# Nanobody variants against a DUF6314 domain-containing protein

Target, a DUF6314 domain-containing protein (possibly a single domain of it): MTLGQQDFAGTWQIARQIDDRHAGQRDTFAGHAVLTPDGADGLRYHETGVLRLGDGQGFRAERVYLWTFGADGIAVRFSDGREFHTFAPDGMAAGTDHPCGADYYRVTYDFTRWPAWQSVWNVTGPAKNYTMTSAYRRG

Starting nanobody, numbered sequentially along the chain: QLQLVESGGGLVQAGGSMRLSCAASRNIDIDTMGWHRQAPGKQRELVAKIVDEELIYADSVKGRFTISRDNTKNTVYLQMNSLKVEDTAVYYCAAQPSSTLRIYWGQGTQVTVSS

All structures and binding effects described here were predicted by computation, and none was measured.

## 1. Asp52 to Trp

Swapping Asp52 to Trp in CDR2 was predicted to be severely damaging relative to the starting design, which served as the reference. The aspartate had formed a salt bridge with target Lys128 and a hydrogen bond with target Tyr105. The variant could not be placed reliably on the target, plausibly because a bulky, neutral indole cannot stand in for a carboxylate.

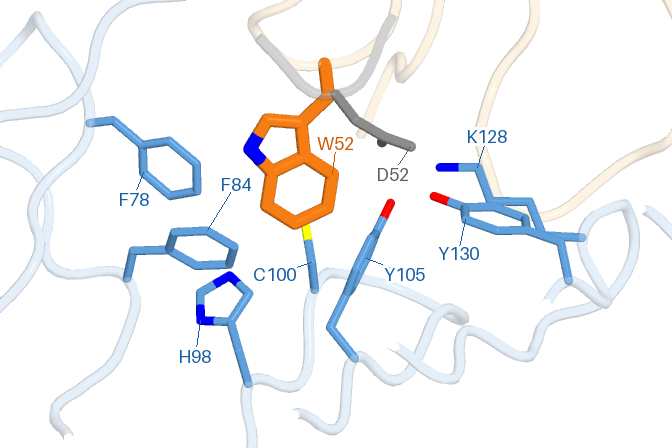
Binder Asp52 to Trp, with the old side chain in gray, the new one in orange and target residues, including Tyr105, Lys128 and Tyr130, in blue. Here and below, any dashes link polar atoms that lie close in one sampled model; the text goes by what most predictions agree on, which may be fewer bonds.

## 2. Asp29 to Asn and Ala58 to Trp

Together, Asp29 to Asn in CDR1 and Ala58 to Trp in CDR2 were predicted to be damaging. Binder Asp29 had hydrogen-bonded to the backbone of target Gly101, whereas Asn only brushed that residue and neighboring Cys100. The tryptophan packed against target Phe59, which alanine had hardly reached. The added packing did not yield a net gain, though neither swap could be blamed individually.

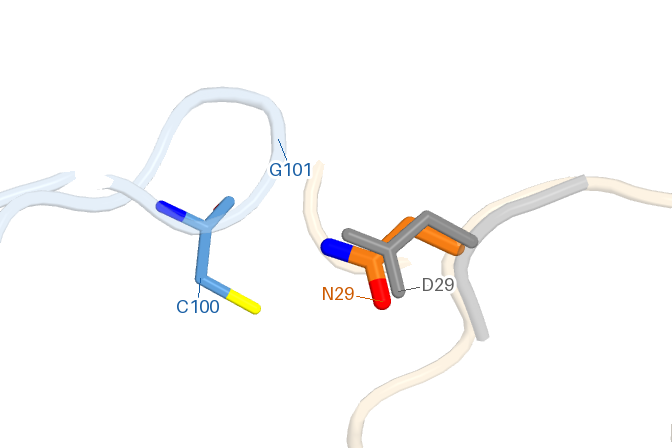
Binder Asp29 to Asn beside target Cys100 and Gly101.

## 3. Ser99 to Trp

In CDR3, Ser99 to Trp was predicted to be highly damaging. The serine had only grazed target Pro126, yet the variant had no dependable binding mode. So faint a contact did not explain the loss; the loop may lack room for a large side chain.

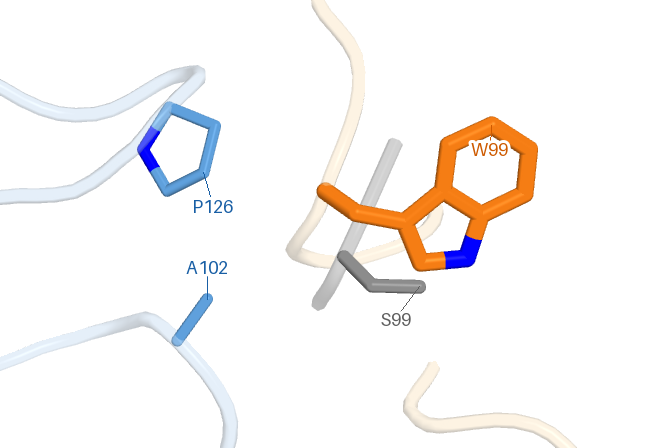
Binder Ser99 to Trp near target Ala102 and Pro126.

## 4. Asp52 to Gly and Ser99 to Asp

The variant combining Asp52 to Gly in CDR2 with Ser99 to Asp in CDR3 was predicted to be severely damaging. It removed the carboxylate that had engaged target Tyr105 and Lys128, and introduced one where serine had lain near target Pro126. No convincing complex emerged, and this pair alone could not show how much each swap cost.

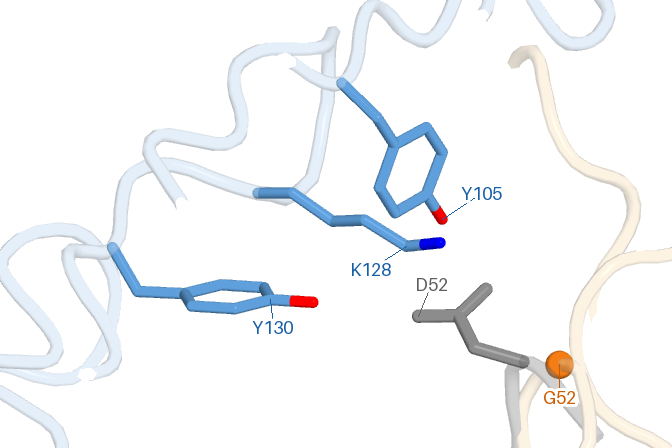
Binder Asp52 to Gly, with the variant laid onto the reference pose beside target Tyr105, Lys128 and Tyr130.

## 5. Ser99 to Arg

Changing Ser99 to Arg was predicted to be strongly damaging. The serine's light touch on target Pro126 again offered little explanation, and the arginine's contacts could not be assigned. Since an aromatic and a cationic replacement fared similarly, their shared bulk, or a disturbed CDR3 conformation, seemed a likelier cause than charge.

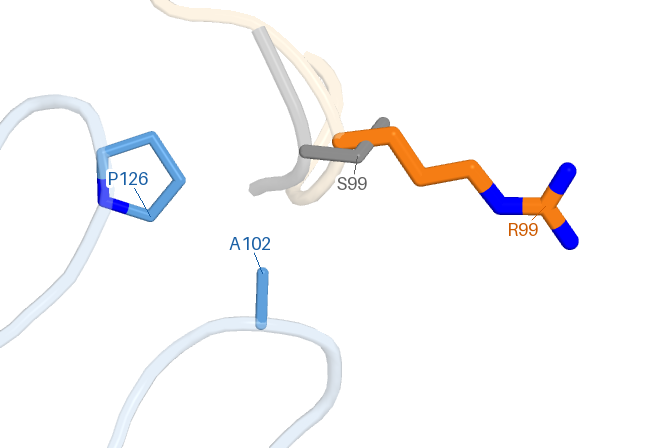
Binder Ser99 to Arg, overlaid on the reference pose near target Ala102 and Pro126.

## 6. Glu53 to Val

The CDR2 swap Glu53 to Val was predicted to be very damaging. Glutamate had done two jobs, packing against target Phe78 and forming a salt bridge with target Arg82. Valine is short, branched and uncharged, so the missing ion pair probably contributed to the lack of a well-defined complex.

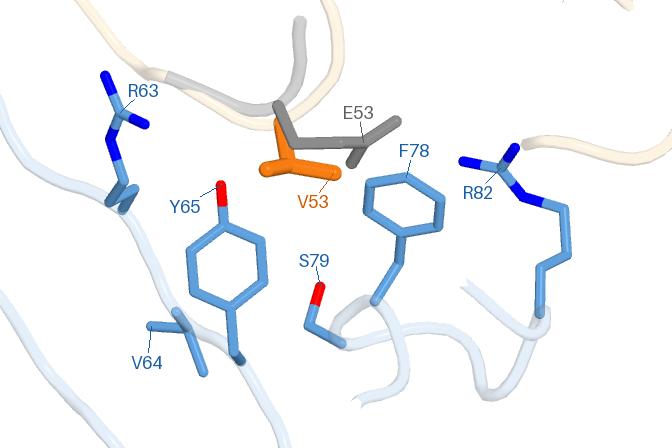
Binder Glu53 to Val among target residues including Tyr65, Phe78 and Arg82.

## 7. Asp52 to Gly

On its own, Asp52 to Gly was predicted to be severely damaging. Glycine has no side chain to offer target Tyr105 or Lys128, and the nanobody's placement became uncertain. This swap was therefore enough to account for variant 4, leaving the effect of Ser99 to Asp unknown. With both a tiny and a large neutral residue faring badly, the carboxylate appeared to be what mattered.

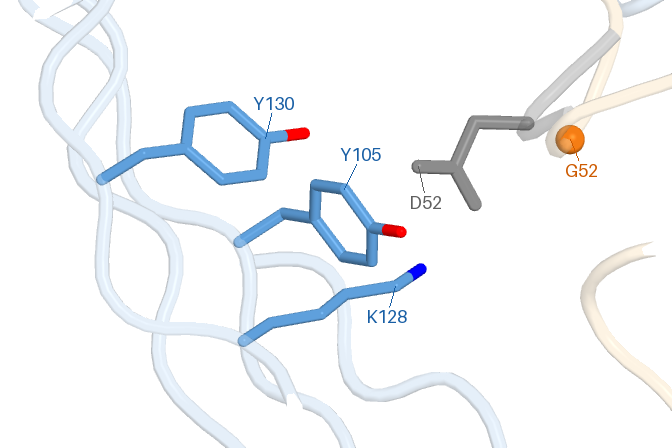
Binder Asp52 to Gly facing target Tyr105, Lys128 and Tyr130.

## 8. Leu55 to Gly

A strongly damaging effect was predicted for Leu55 to Gly in CDR2. The leucine had packed against Glu62, in a target strand, and the two residues had shared a backbone hydrogen bond. The variant gave no trustworthy pose. Glycine can make the same bond in principle, but its flexibility and low strand propensity may have undermined the pairing.

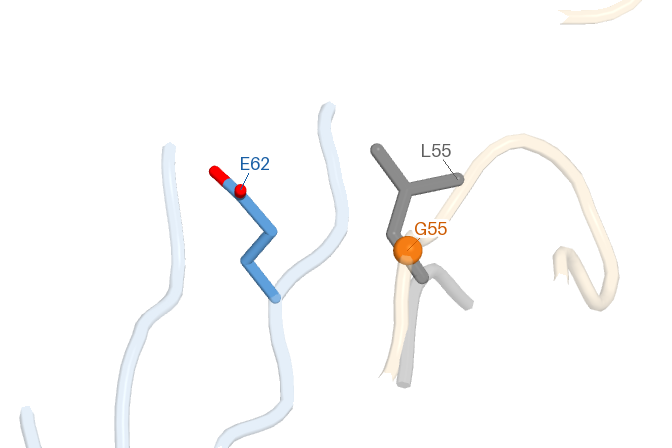
Binder Leu55 to Gly, superimposed on the reference pose next to target Glu62.

## 9. Glu54 to Asp

Shortening Glu54 to Asp in CDR2 was predicted to be highly damaging. The glutamate had rested against target Ala61 and Arg63 and formed a salt bridge with the latter, despite lying near the like charge of target Glu47. With aspartate, no reliable arrangement was found. Because the charge was unchanged, the extra methylene probably supplied necessary reach and packing.

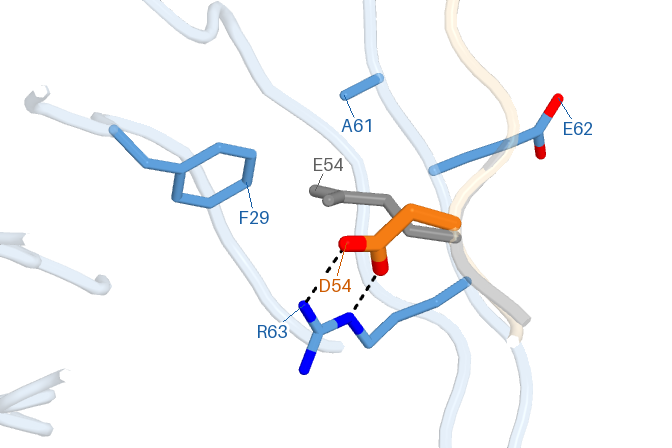
Binder Glu54 to Asp with target Phe29, Ala61, Glu62 and Arg63.

## 10. Asp29 to Leu and Leu101 to Arg

Pairing Asp29 to Leu in CDR1 with Leu101 to Arg in CDR3 was predicted to be strongly advantageous, and this variant became the reference. Binder position 29 exchanged its hydrogen bond to the backbone of target Gly101 for packing against target Cys100. The arginine kept leucine's contact with target Ala127 and also reached target His22. Elsewhere, framework Asn71 lost its hydrogen bond to target Asp80.

A nonpolar partner for the cysteine and a longer reach across the target's loops could both have helped, but the swaps were not tested separately.

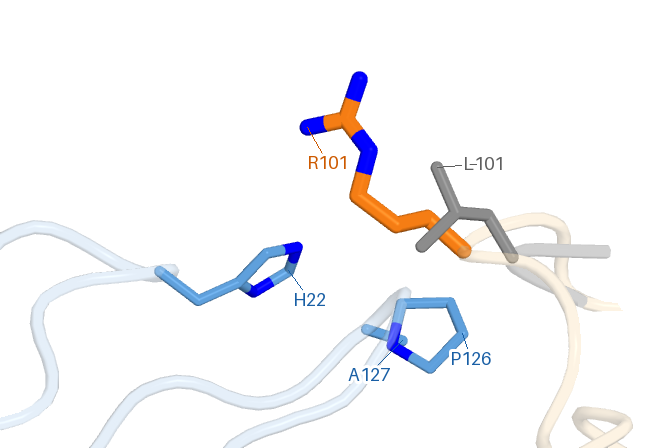
Binder Leu101 to Arg beside target His22, Pro126 and Ala127.

## 11. Tyr57 to Asp and Ser98 to Phe

Against the new reference, Tyr57 to Asp in CDR2 plus Ser98 to Phe in CDR3 was predicted to be severely damaging. The tyrosine had paired backbone to backbone with target Arg60, while the serine had skimmed target Asp103, Pro126 and Ala127. The variant's binding geometry was unresolved. Aspartate may have supported the strand pairing poorly, phenylalanine may have crowded the target's loops, or both.

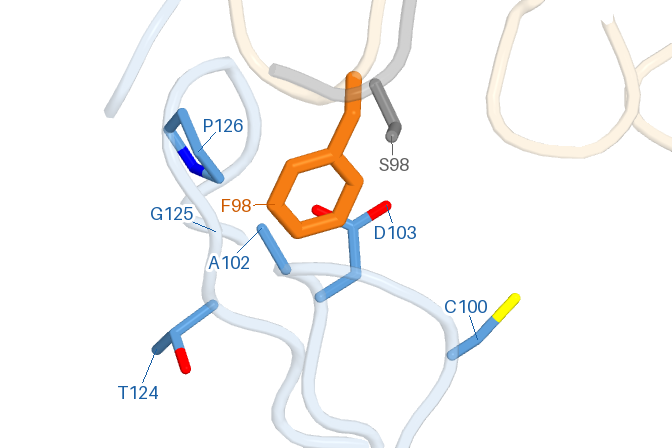
Binder Ser98 to Phe, laid onto the reference pose near target residues including Ala102, Asp103 and Pro126.

## 12. Asp31 to Ile and Ile56 to Glu

The swaps Asp31 to Ile in CDR1 and Ile56 to Glu in CDR2 were jointly predicted to be very damaging. Binder Asp31 had formed a salt bridge with target Lys128 while sitting close to the like-charged target Asp103. Binder Ile56 had packed against target Leu51 and Phe59. No credible complex was obtained. Putting a carboxylate on that hydrophobic patch was a plausible cause, though inseparable from the CDR1 change.

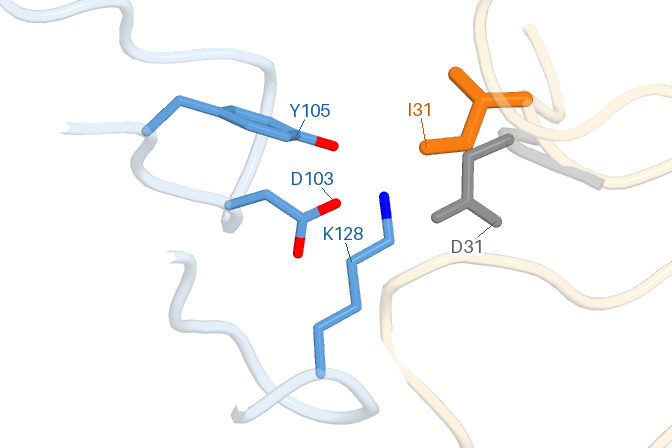
Binder Asp31 to Ile, overlaid on the reference pose with target Asp103, Tyr105 and Lys128.

## 13. Ile30 to His

In CDR1, Ile30 to His was predicted to be advantageous, and it joined Leu29 and Arg101 in the reference. Isoleucine had made no consistent target contact, whereas histidine packed against target Cys100 and Gly101, perhaps because a flat ring fits well against the exposed backbone of a glycine.

Other contacts shifted too. Binder Leu29 now packed against target Arg82, binder Ser98 hydrogen-bonded to the backbone of target Ala102, and framework Arg69 came near the like charge of target Arg82. Binder Asp31 lost both its salt bridge with target Lys128 and its proximity to target Asp103. The gain may have reflected this whole adjustment.

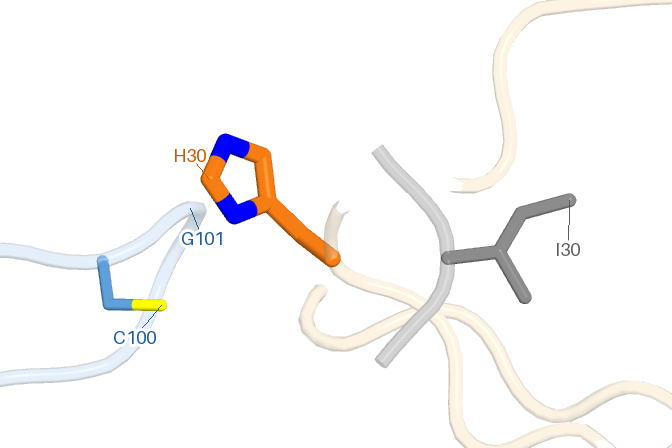
Binder Ile30 to His at target Cys100 and Gly101, with the previous binder laid onto the new pose.

## 14. Ser98 to Gly

Trimming Ser98 to Gly in CDR3 was predicted to be damaging relative to the updated reference. The hydrogen bond to the backbone of target Ala102 disappeared, leaving only glancing contacts with target Asp103, Pro126 and Ala127. The small hydroxyl probably helped anchor CDR3, and glycine may also have loosened the loop.

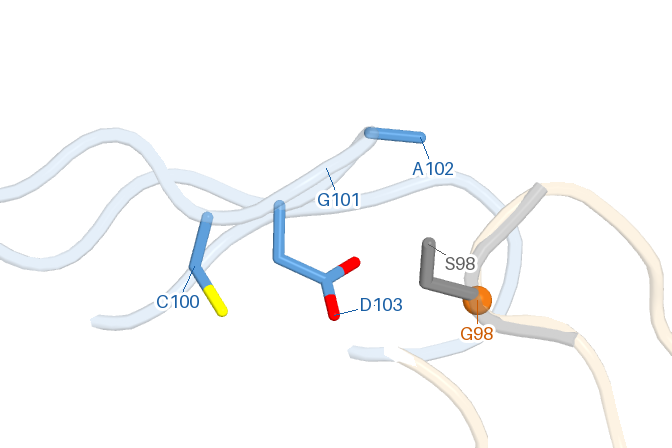
Binder Ser98 to Gly alongside target Cys100, Gly101, Ala102 and Asp103.

## 15. Thr100 to Phe and Arg101 to Asn

The adjacent CDR3 swaps Thr100 to Phe and Arg101 to Asn were predicted to be damaging. Phenylalanine, like threonine before it, made only marginal contact near target Ala127. Arginine had packed against target His22 and Ala127 and, in this reference, hydrogen-bonded to the backbone of target Pro126; asparagine scarcely reached the first two and lacked the bond. Binder Ser98 also lost its hydrogen bond to target Ala102. The contacts pointed toward the loss of arginine, although the pair did not isolate it.

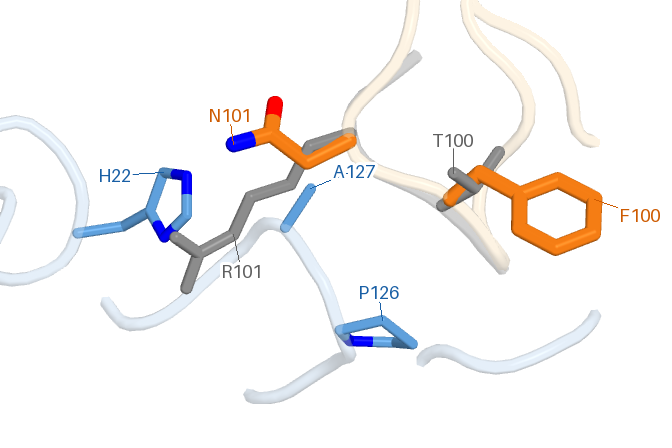
Binder Thr100 to Phe and Arg101 to Asn near target His22, Pro126 and Ala127.

## 16. Ile28 to Val and Glu53 to Thr

A damaging outcome was predicted for Ile28 to Val in CDR1 combined with Glu53 to Thr in CDR2. Neither residue at binder position 28 made lasting contact with the target. Threonine preserved the packing against target Phe78 but lost the salt bridge to target Arg82, whose charge also no longer lay close to framework Arg69. As with valine in variant 6, the missing acid was the likely cost, though an indirect effect of position 28 remained possible.

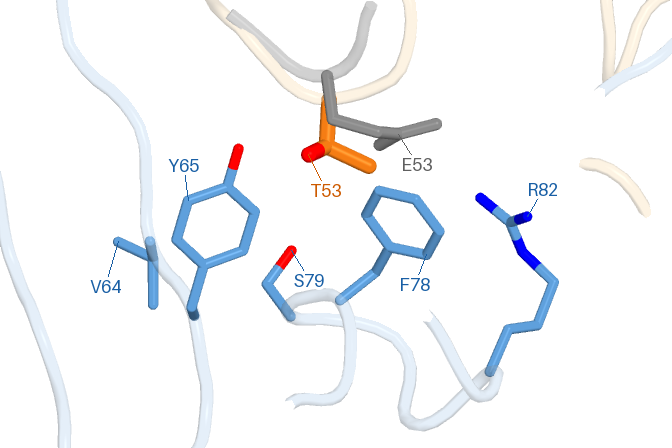
Binder Glu53 to Thr among target residues including Tyr65, Phe78 and Arg82.

## 17. Asp52 to Glu

Lengthening Asp52 to Glu in CDR2 was predicted to be tolerated, with essentially no change, so the reference kept Asp. Glutamate retained the salt bridge to target Lys128 and the hydrogen bond and packing with target Tyr105. It added a hydrogen bond to target Tyr130, packed against that tyrosine and the lysine, and avoided aspartate's proximity to target Asp103. Binder His30 also gained a hydrogen bond to the backbone of target Gly101. These additions brought no net benefit, suggesting that either acid met the main requirement.

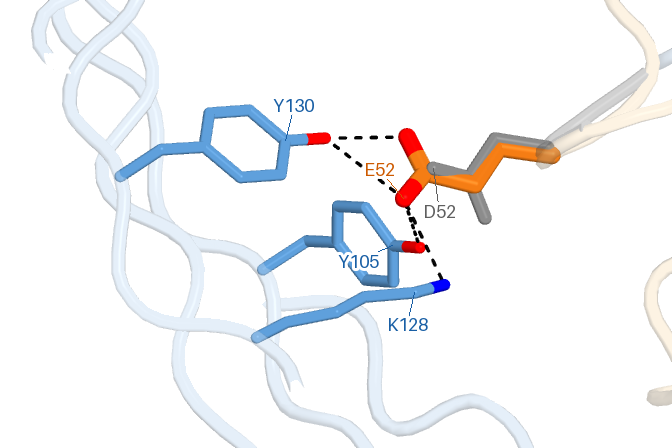
Binder Asp52 to Glu with target Tyr105, Lys128 and Tyr130.

## 18. Leu55 to Tyr

The CDR2 swap Leu55 to Tyr was predicted to be tolerated, about level with the reference, and was not carried forward. Tyrosine kept the backbone hydrogen bond with target Glu62 but lost leucine's packing against it. Set beside the glycine result, this suggested that holding the backbone in shape mattered more here than side-chain contact.

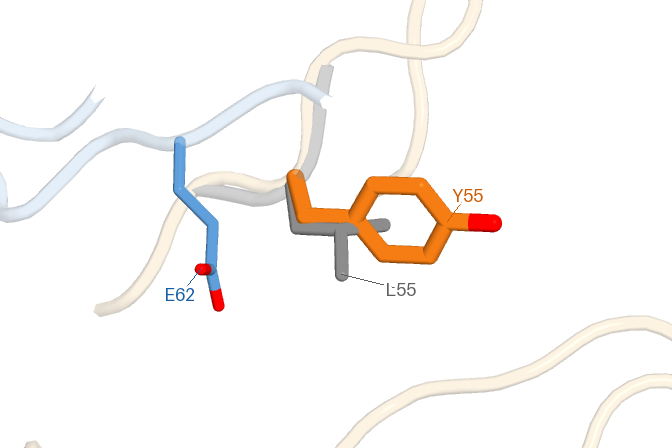
Binder Leu55 to Tyr next to target Glu62.

## The resulting design and what the target favors

Variant 13 was the best design overall, with predicted binding far better than that of the starting nanobody. It carried Asp29 to Leu, Ile30 to His and Leu101 to Arg.

Final sequence: QLQLVESGGGLVQAGGSMRLSCAASRNILHDTMGWHRQAPGKQRELVAKIVDEELIYADSVKGRFTISRDNTKNTVYLQMNSLKVEDTAVYYCAAQPSSTRRIYWGQGTQVTVSS

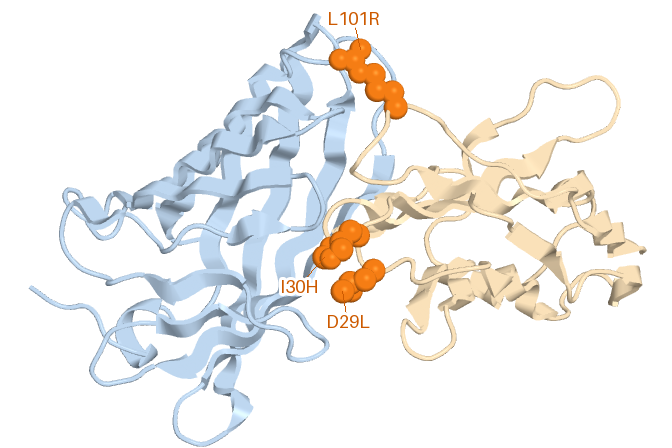
The whole final complex, with the target in pale blue, the binder in pale orange and the side chains that differ from the start as orange spheres.

The predictions favored an interface built on three acidic CDR2 residues: Asp or Glu at position 52 for target Tyr105 and Lys128, Glu53 for target Phe78 and Arg82, and Glu54 for target Ala61 and Arg63. Binder positions 55 and 57 paired with the backbone of a target strand, and either Leu or Tyr served at 55. Between them, binder Ile56 covered target Leu51 and Phe59, with framework Leu46 also on the latter. This suggested a need for hydrophobic residues there, although positions 56 and 57 were changed only in double swaps.

Around that core, the preferred CDR1 had Leu29 against target Arg82 and His30 against target Cys100 and Gly101. The preferred CDR3 had Ser98 bonded to the backbone of target Ala102, a small Ser99, and a long Arg101 reaching target His22, Pro126 and Ala127. The benefit of binder Leu29 and Arg101 was seen only as a pair.

The predictions argued against neutralizing any of the three CDR2 acids, shortening binder Glu54, placing glycine at binder position 55 or 98, and adding bulk at position 99.